Side-chain swaps in a minibinder against a Deinococcus DIP1984 family protein

The target is a DIP1984 family protein from Deinococcus: MILAEALIRRKEFKTRIADLQRRLQSVLVVQEGDTPFENPQELLTLLGDMLGEYQALIAAIHRTNLIARLPDGRSLTEAIVARDILDERMAILRGLADQAGRVSERIAHSELRYVPQVDVAELRRTVDRCAQERRRLDVQIQATNWRVDLVAASVQ

The starting binder: MELSESARAFMRLADDILEESGGRPSPAEIAEVSYAKVDVIEREPEHEDVVEDHFYRFLRKAGALVEQ

Predicted starting complex, target first:
Amino acid sequence: MILAEALIRRKEFKTRIADLQRRLQSVLVVQEGDTPFENPQELLTLLGDMLGEYQALIAAIHRTNLIARLPDGRSLTEAIVARDILDERMAILRGLADQAGRVSERIAHSELRYVPQVDVAELRRTVDRCAQERRRLDVQIQATNWRVDLVAASVQ
Amino acid sequence: MELSESARAFMRLADDILEESGGRPSPAEIAEVSYAKVDVIEREPEHEDVVEDHFYRFLRKAGALVEQ
Repeated sequence: MILAEALIRRKEFKTRIADLQRRLQSVLVVQEGDTPFENPQELLTLLGDMLGEYQALIAAIHRTNLIARLPDGRSLTEAIVARDILDERMAILRGLADQAGRVSERIAHSELRYVPQVDVAELRRTVDRCAQERRRLDVQIQATNWRVDLVAASVQ
Repeated sequence: MELSESARAFMRLADDILEESGGRPSPAEIAEVSYAKVDVIEREPEHEDVVEDHFYRFLRKAGALVEQ
């Protein structure tokens, strides 16, 4: 199974589990004299089986992410972390640039001005560079998802 | 012209699969596009950026970008 197929399956499990949870919620308690539309014990058994399969799939994806390599030699795990940190860096720097920009605009005719202690334009250029690198990295992550096979879960 | 015949053939393959599938290619069809992409990049590394970008857009149009 290609890793990308496993990732699609993982998403499908999330949807099926959410659906099963809604079905259970509708039949757990009924008005006196009514019969539930579905048997809640059968649904609970199905849920347990589905969660077992889901767990095995997640574990196999994690093992595969540790082994699979991008062209630059990083694992998928390392690349995903790098992408997530780029997102965090962009969010932080964007917020700081916005704050420093507002202070400059609030000169308020005071004899003493508020002065940024950082180059706001350089902060924004850094955010732009992070966005470009994030896109390039995501291209490589997605490409790797479709190139590599899921590591077998079998022990021994 | 910057693009080779091989790179254009890959882009046509990706576009044809997207059209023929009605925007919902199977995992096997996506894998076929991925193999063709790798083959072009191995022969013509200078086209890697443009070929990888086309594959990424193909995945987006197909709704096949998956969260990791």

All structures and binding outcomes here are computed rather than measured.

Problem 1. The starting binder is the current lead. Its Ala31, in helix 2, grazes target Ile2 and Trp146. Does A31E tighten or loosen predicted binding? Solution. Seemingly neither. Glu31 packs against target Ile2 but sits near target Glu5, so repulsion may cancel the added packing.

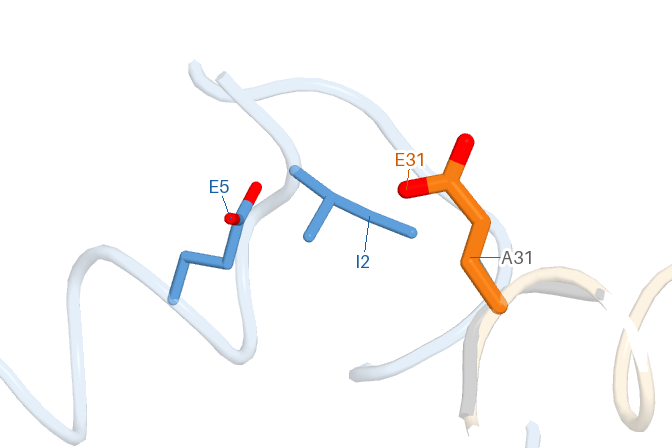
A31E beside target Ile2 and Glu5, with the old side chain gray, the new one orange and target residues blue. Throughout, dashed lines are the polar contacts of just the one model drawn; the text counts only contacts that most of the models share.

Problem 2. Binder Leu59, in helix 3, rests on target Trp146. Is L59I a good or bad idea? Solution. Bad; predicted binding drops. Ile59 touches target Gln142 and Trp146, and binder Ser34 also meets that tryptophan, so the contacts leave the drop unexplained.

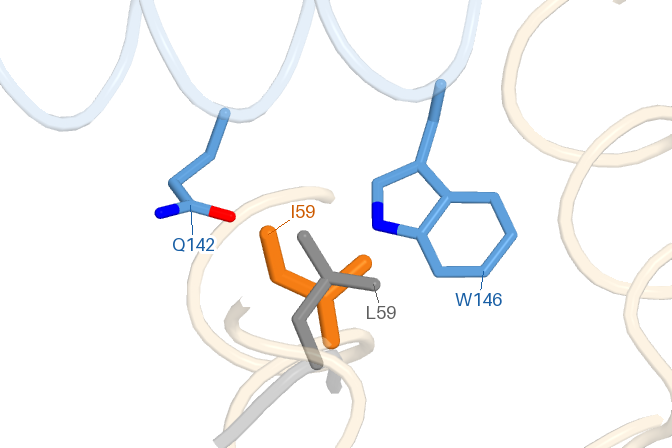
L59I beside target Gln142 and Trp146.

Problem 3. Gln68, ending the binder's tail, lies against target Leu7, Ile80 and Asn145 and hydrogen-bonds to Asn65, Asn145 and, through its backbone, Arg83. What is the predicted effect of Q68V? Solution. Negative. Val68 keeps only target Ile80. The lost hydrogen bonds and packing probably outweigh a new salt bridge from binder Glu67 to target Arg83.

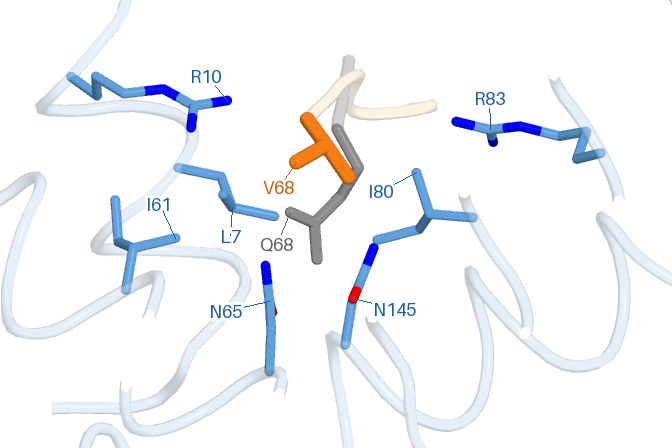
Q68V among target Leu7, Asn65, Ile80, Arg83 and Asn145.

Problem 4. Binder Ala31 brushes target Ile2 and Trp146, while Tyr56, in binder helix 3, packs against target Asp138, Val139 and Gln142 and hydrogen-bonds to the aspartate. Does A31D with Y56R enhance binding? Solution. No, predicted binding is greatly diminished, and the mutant cannot be placed reliably. Losing the aromatic ring may matter, but neither swap is isolated.

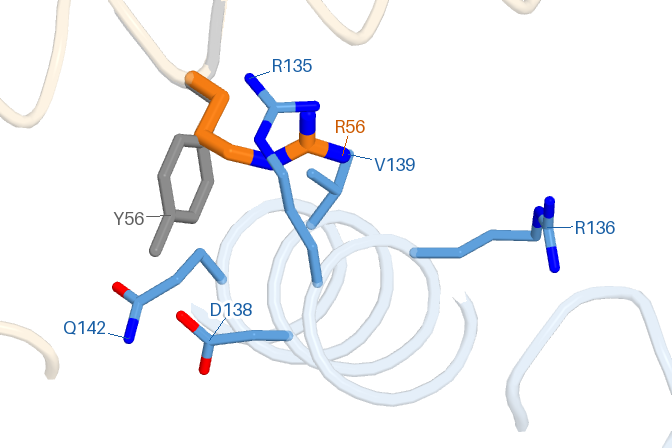
Y56R laid onto the earlier design's pose, near target Arg135, Asp138, Val139 and Gln142.

Problem 5. Val66, in the binder's tail, nestles against target Leu7, Ile8 and Asn145, its backbone hydrogen-bonding to Gln142, which binder Tyr56 also touches. Would I regret ordering Y56L with V66I? Solution. Probably; modelled binding gets far worse. The pose is uncertain, and either the missing ring or a crowded tail could be responsible.

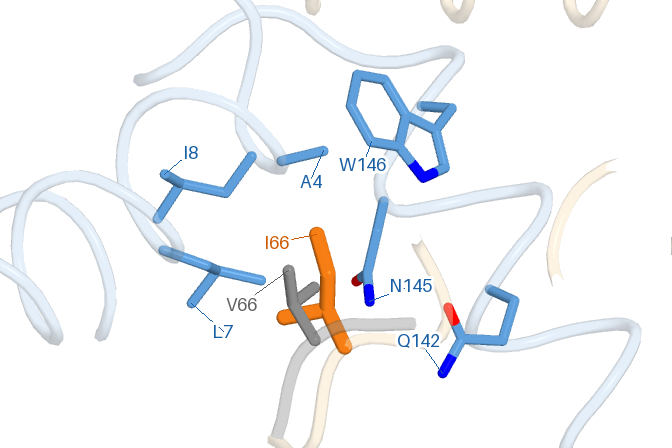
V66I among target Leu7, Ile8, Gln142 and Asn145.

Problem 6. Binder Tyr56 spans target Asp138, Val139 and Gln142. What does Y56N do to predicted affinity? Solution. It lowers it. Asn56 touches only target Val139, and is probably too short to replace the ring's packing or the hydroxyl's hydrogen bond.

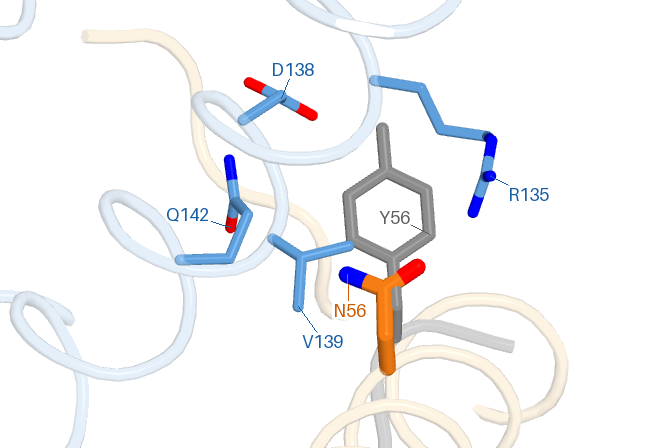
Y56N beside target Asp138, Val139 and Gln142.

Problem 7. In binder helix 3, Asp53 forms a salt bridge with target Arg135, and Leu59 meets target Trp146. Does D53N with L59F tighten or loosen binding? Solution. It loosens it greatly, by the look of the prediction, leaving no dependable pose. Lost charge pairing, added bulk or both could be the cause.

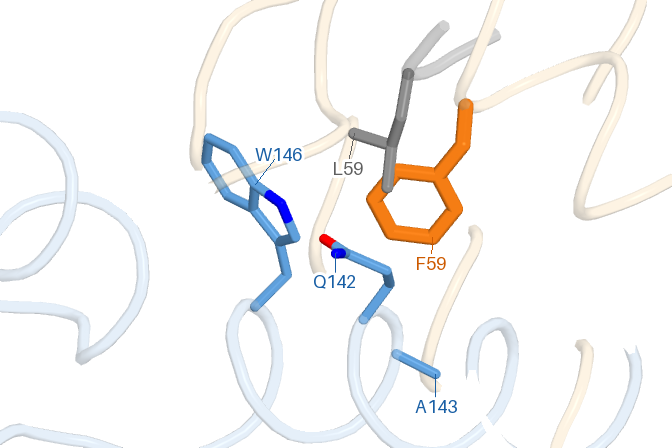
L59F beside target Gln142, Ala143 and Trp146.

Problem 8. L59M replaces the binder leucine on target Trp146 with an unbranched side chain. Good idea or bad? Solution. Bad; computed binding falls. Met59 keeps that contact, and binder Ser34, Tyr35 and Glu48 gain target Ala143, Arg147 and Arg136 respectively. However, binder Phe55 leaves target Trp146, and binder Tyr56 stops packing against target Asp138 and Gln142, suggesting a shifted fit.

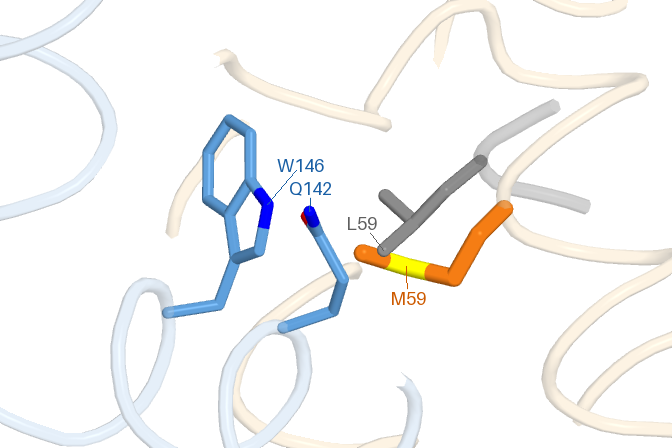
L59M beside target Gln142 and Trp146.

Problem 9. Binder Ser34, in helix 2, lightly touches target Trp146 and Arg147. What is the predicted effect of S34Y? Solution. Strongly negative. No reliable complex emerges, perhaps because a tyrosine ring cannot fit where the helix approaches the target.

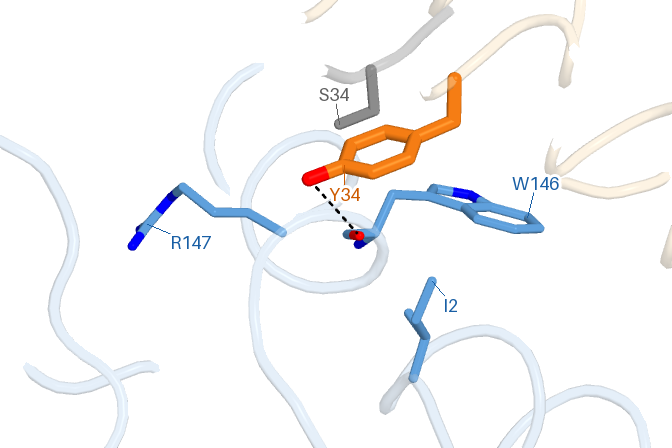
S34Y near target Ile2, Trp146 and Arg147.

Problem 10. L59R puts a charge where binder Leu59 meets target Trp146. Is binding enhanced? Solution. No, it is predicted to fall sharply, and the placement is uncertain. Burying a long, charged side chain at a nonpolar contact is probably costly.

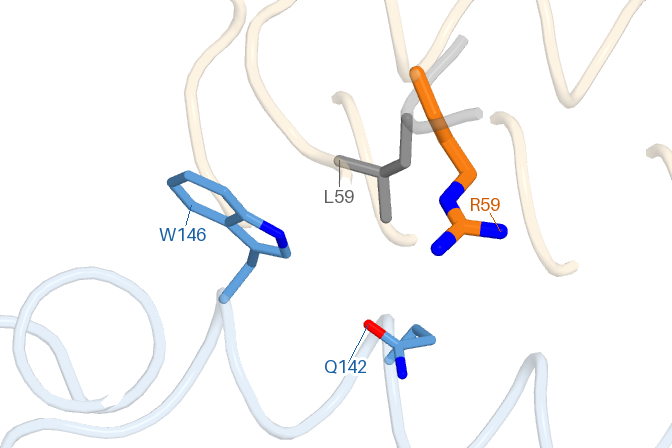
L59R beside target Gln142 and Trp146.

Problem 11. Binder Tyr56 covers the patch around target Val139, and binder Val66 sits against target Leu7 and Ile8. Would I regret ordering Y56L with V66M? Solution. Probably; predicted binding is far worse. Without a trustworthy pose the cause is unclear. Y56L is shared with mutant 5 but is not tested alone.

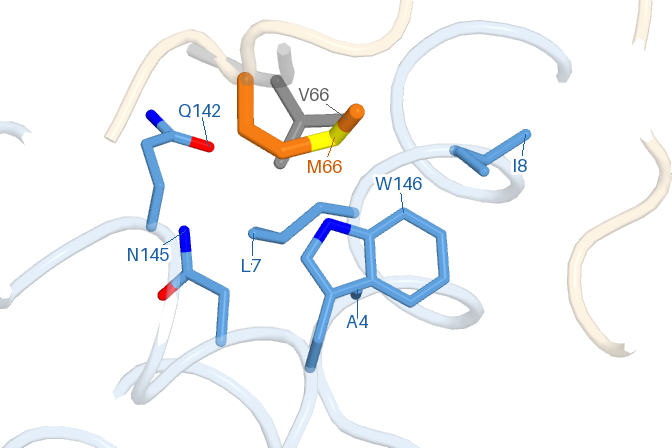
V66M among target Leu7, Ile8, Gln142 and Asn145.

Problem 12. L59V shortens the binder side chain lying on target Trp146. What happens to affinity? Solution. It is expected to fall. The mutant has no well-defined pose; valine's shorter reach and weaker preference for helices may both contribute.

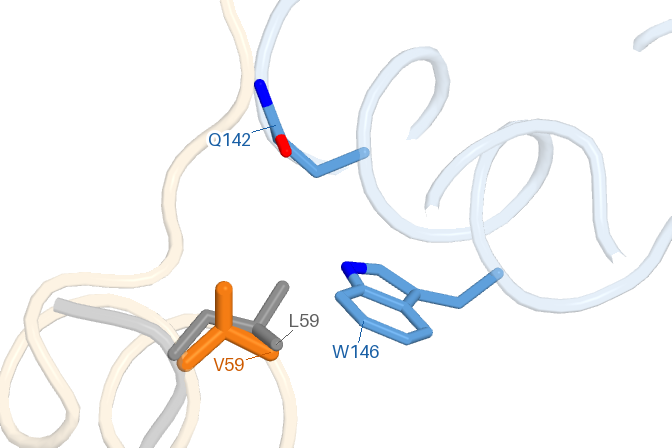
L59V beside target Gln142 and Trp146.

Problem 13. Binder Gln68 hydrogen-bonds to target Asn65, Arg83 and Asn145. Does Q68S tighten or loosen modelled binding? Solution. Seemingly neither. Ser68 loses those bonds but keeps target Ile80, and its backbone bonds to target Arg10. Since valine fares worse, polarity may matter more here than any particular bond.

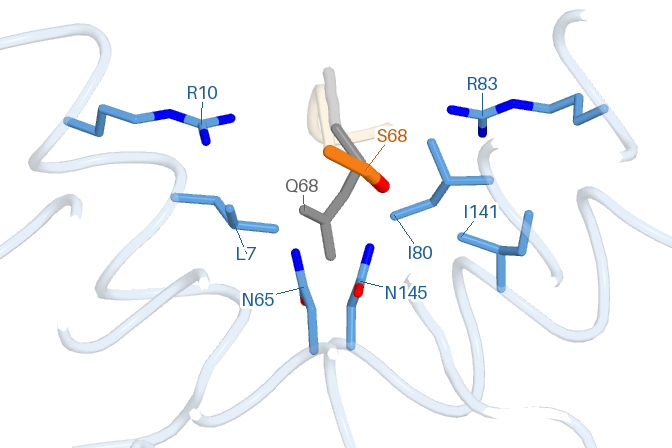
Q68S among target Arg10, Asn65, Ile80 and Asn145.

Problem 14. Binder Phe55, in helix 3, leans on target Trp146. Is F55M a good or bad idea? Solution. Bad; predicted binding drops steeply, with no convincing pose. Flexible methionine probably cannot stand in for a flat, rigid ring.

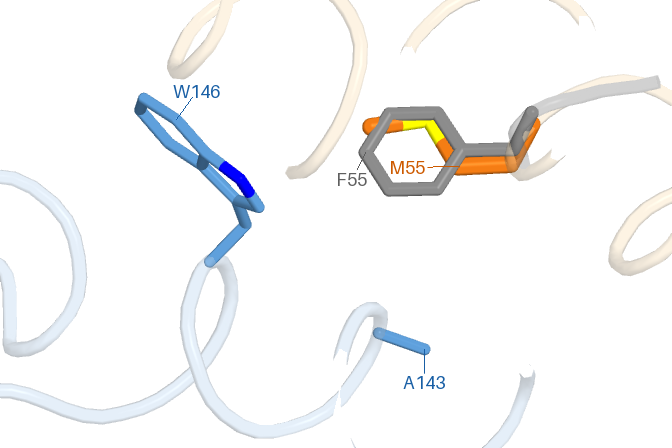
F55M beside target Ala143 and Trp146.

Problem 15. Binder Lys37, in helix 2, just reaches target Ala143. What is the predicted effect of K37M? Solution. Positive, and this mutant becomes the current lead. Met37 only skims target Val139, Gln140 and Ala143, but binder Ser34 now packs against target Ala143 and hydrogen-bonds to its backbone and to target Arg147. Removing the charge may let helix 2 settle closer. Binder Phe55 and Tyr56 lose the same packing as in mutant 8, so those losses alone cannot explain that earlier drop.

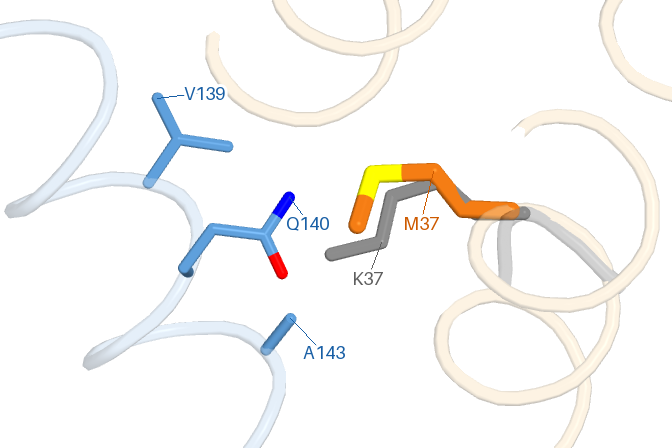
K37M near target Val139, Gln140 and Ala143, with the old binder laid onto the new pose.

Problem 16. In the current lead, Tyr56 touches target Val139, and Val66 packs against target Ala4, Leu7, Ile8 and Asn145. Does Y56L with V66M enhance binding here? Solution. No, computed binding is greatly diminished. Leu56 keeps target Val139, while Met66 trades target Ala4 and Asn145 for Trp146. Binder Pro27 gains that tryptophan, binder Leu59 loses it, and binder Ser34 loses its bond to target Arg147. Methionine may be too long for this site, though either swap could be responsible.

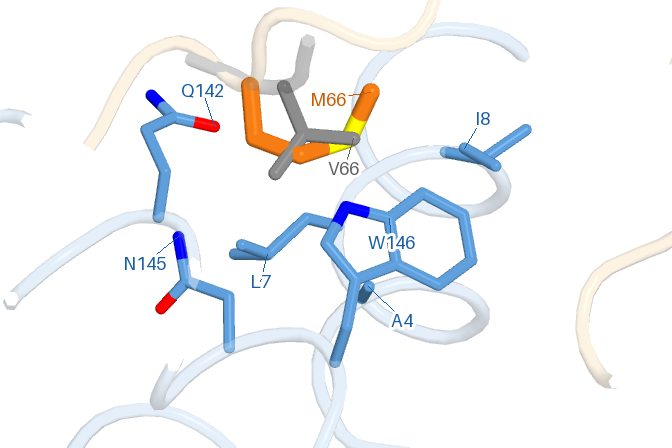
V66M among target Ala4, Leu7, Ile8, Asn145 and Trp146.

Problem 17. Binder Ala31 grazes target Ile2 and Trp146, while binder Gln68 touches target Leu7 and Ile80 and bonds to Asn65, Arg83 and Asn145. Would I regret ordering A31S with Q68N? Solution. No, predicted binding improves, and both swaps join the current lead. Ser31 hydrogen-bonds to the backbone of target Trp146, and Asn68 keeps the glutamine's contacts with a shorter side chain. The new bond and reduced flexibility could each help, but their effects are not separated.

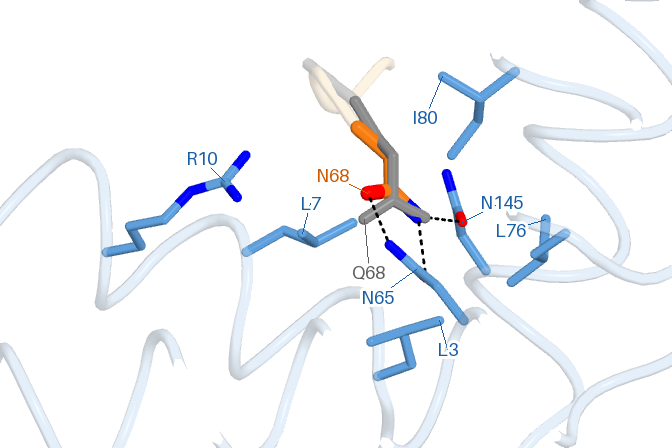
Q68N among target Leu7, Asn65, Ile80 and Asn145.

Problem 18. Binder Tyr35, in helix 2, lies against target Arg147 and hydrogen-bonds to its backbone. What does Y35R do to predicted affinity? Solution. It leaves it about the same, so the swap is not kept. Arg35 reproduces the tyrosine's interactions, which may explain the tolerance, although binder Val38 loses touch with target Arg147.

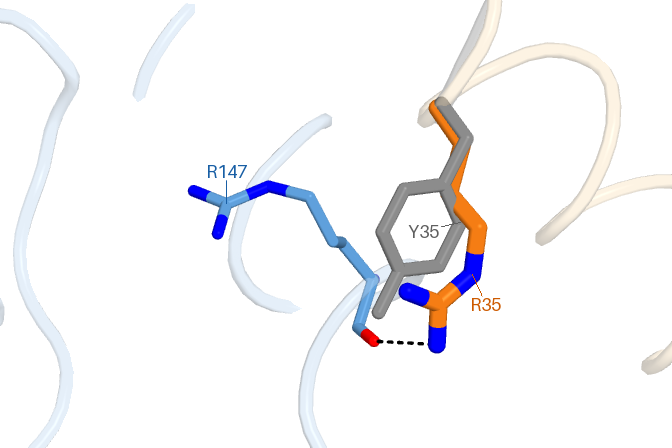
Y35R beside target Arg147.

Problem 19. Binder Phe55 now rests on target Ala143. Does F55Y tighten or loosen binding? Solution. It tightens it, by the look of the prediction, and the swap is kept. Tyr55 covers target Val139 as well as Ala143. That broader packing may outweigh the loss of binder Ser34's bond to target Ala143 and of binder Leu59's contact with target Trp146.

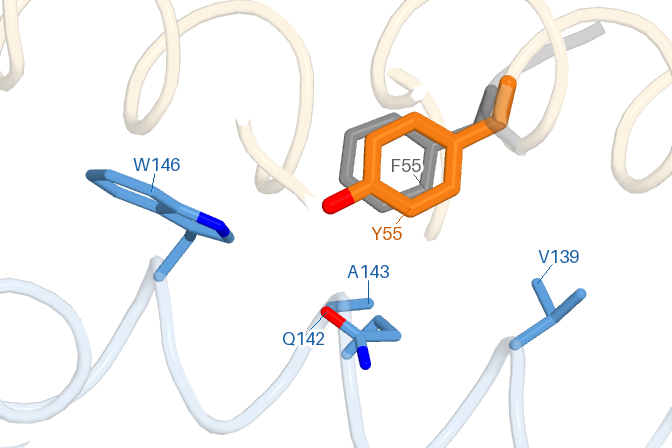
F55Y beside target Val139, Gln142, Ala143 and Trp146.

The best design carries A31S, K37M, F55Y and Q68N, has a confidently modelled interface and is predicted to bind far better than the start: MELSESARAFMRLADDILEESGGRPSPAEISEVSYAMVDVIEREPEHEDVVEDHYYRFLRKAGALVEN

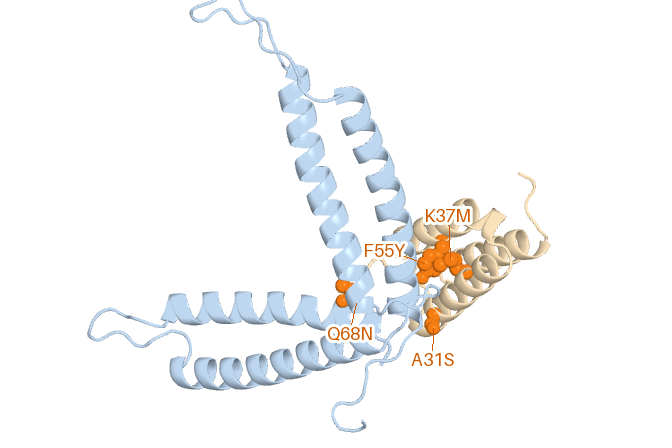
The final complex, with the target pale blue, the binder pale orange and the changed side chains as orange spheres.

The predictions favor a binder that covers the target helix running from Arg136 to Arg147. On binder helix 3, they favor aromatic rings at 55 and 56, tyrosine doing best at both, against target Val139 and Ala143. Leucine at 59 beats every replacement tried, even similar nonpolar ones. Acidic binder residues at 49 and 52 pair with target Arg136, though their importance is untested.

On binder helix 2, the predictions favor methionine over lysine at 37, a small residue at 34, and either tyrosine or arginine at 35 against target Arg147. Serine at 31, tested only alongside Q68N, reaches the backbone of target Trp146. In the tail, they favor keeping Val66 against target Leu7 and Ile8, and a polar residue at 68 near target Asn65 and Asn145. They argue against bulk at 34, charge at 59, valine at 68, and removing the ring at 55 or 56.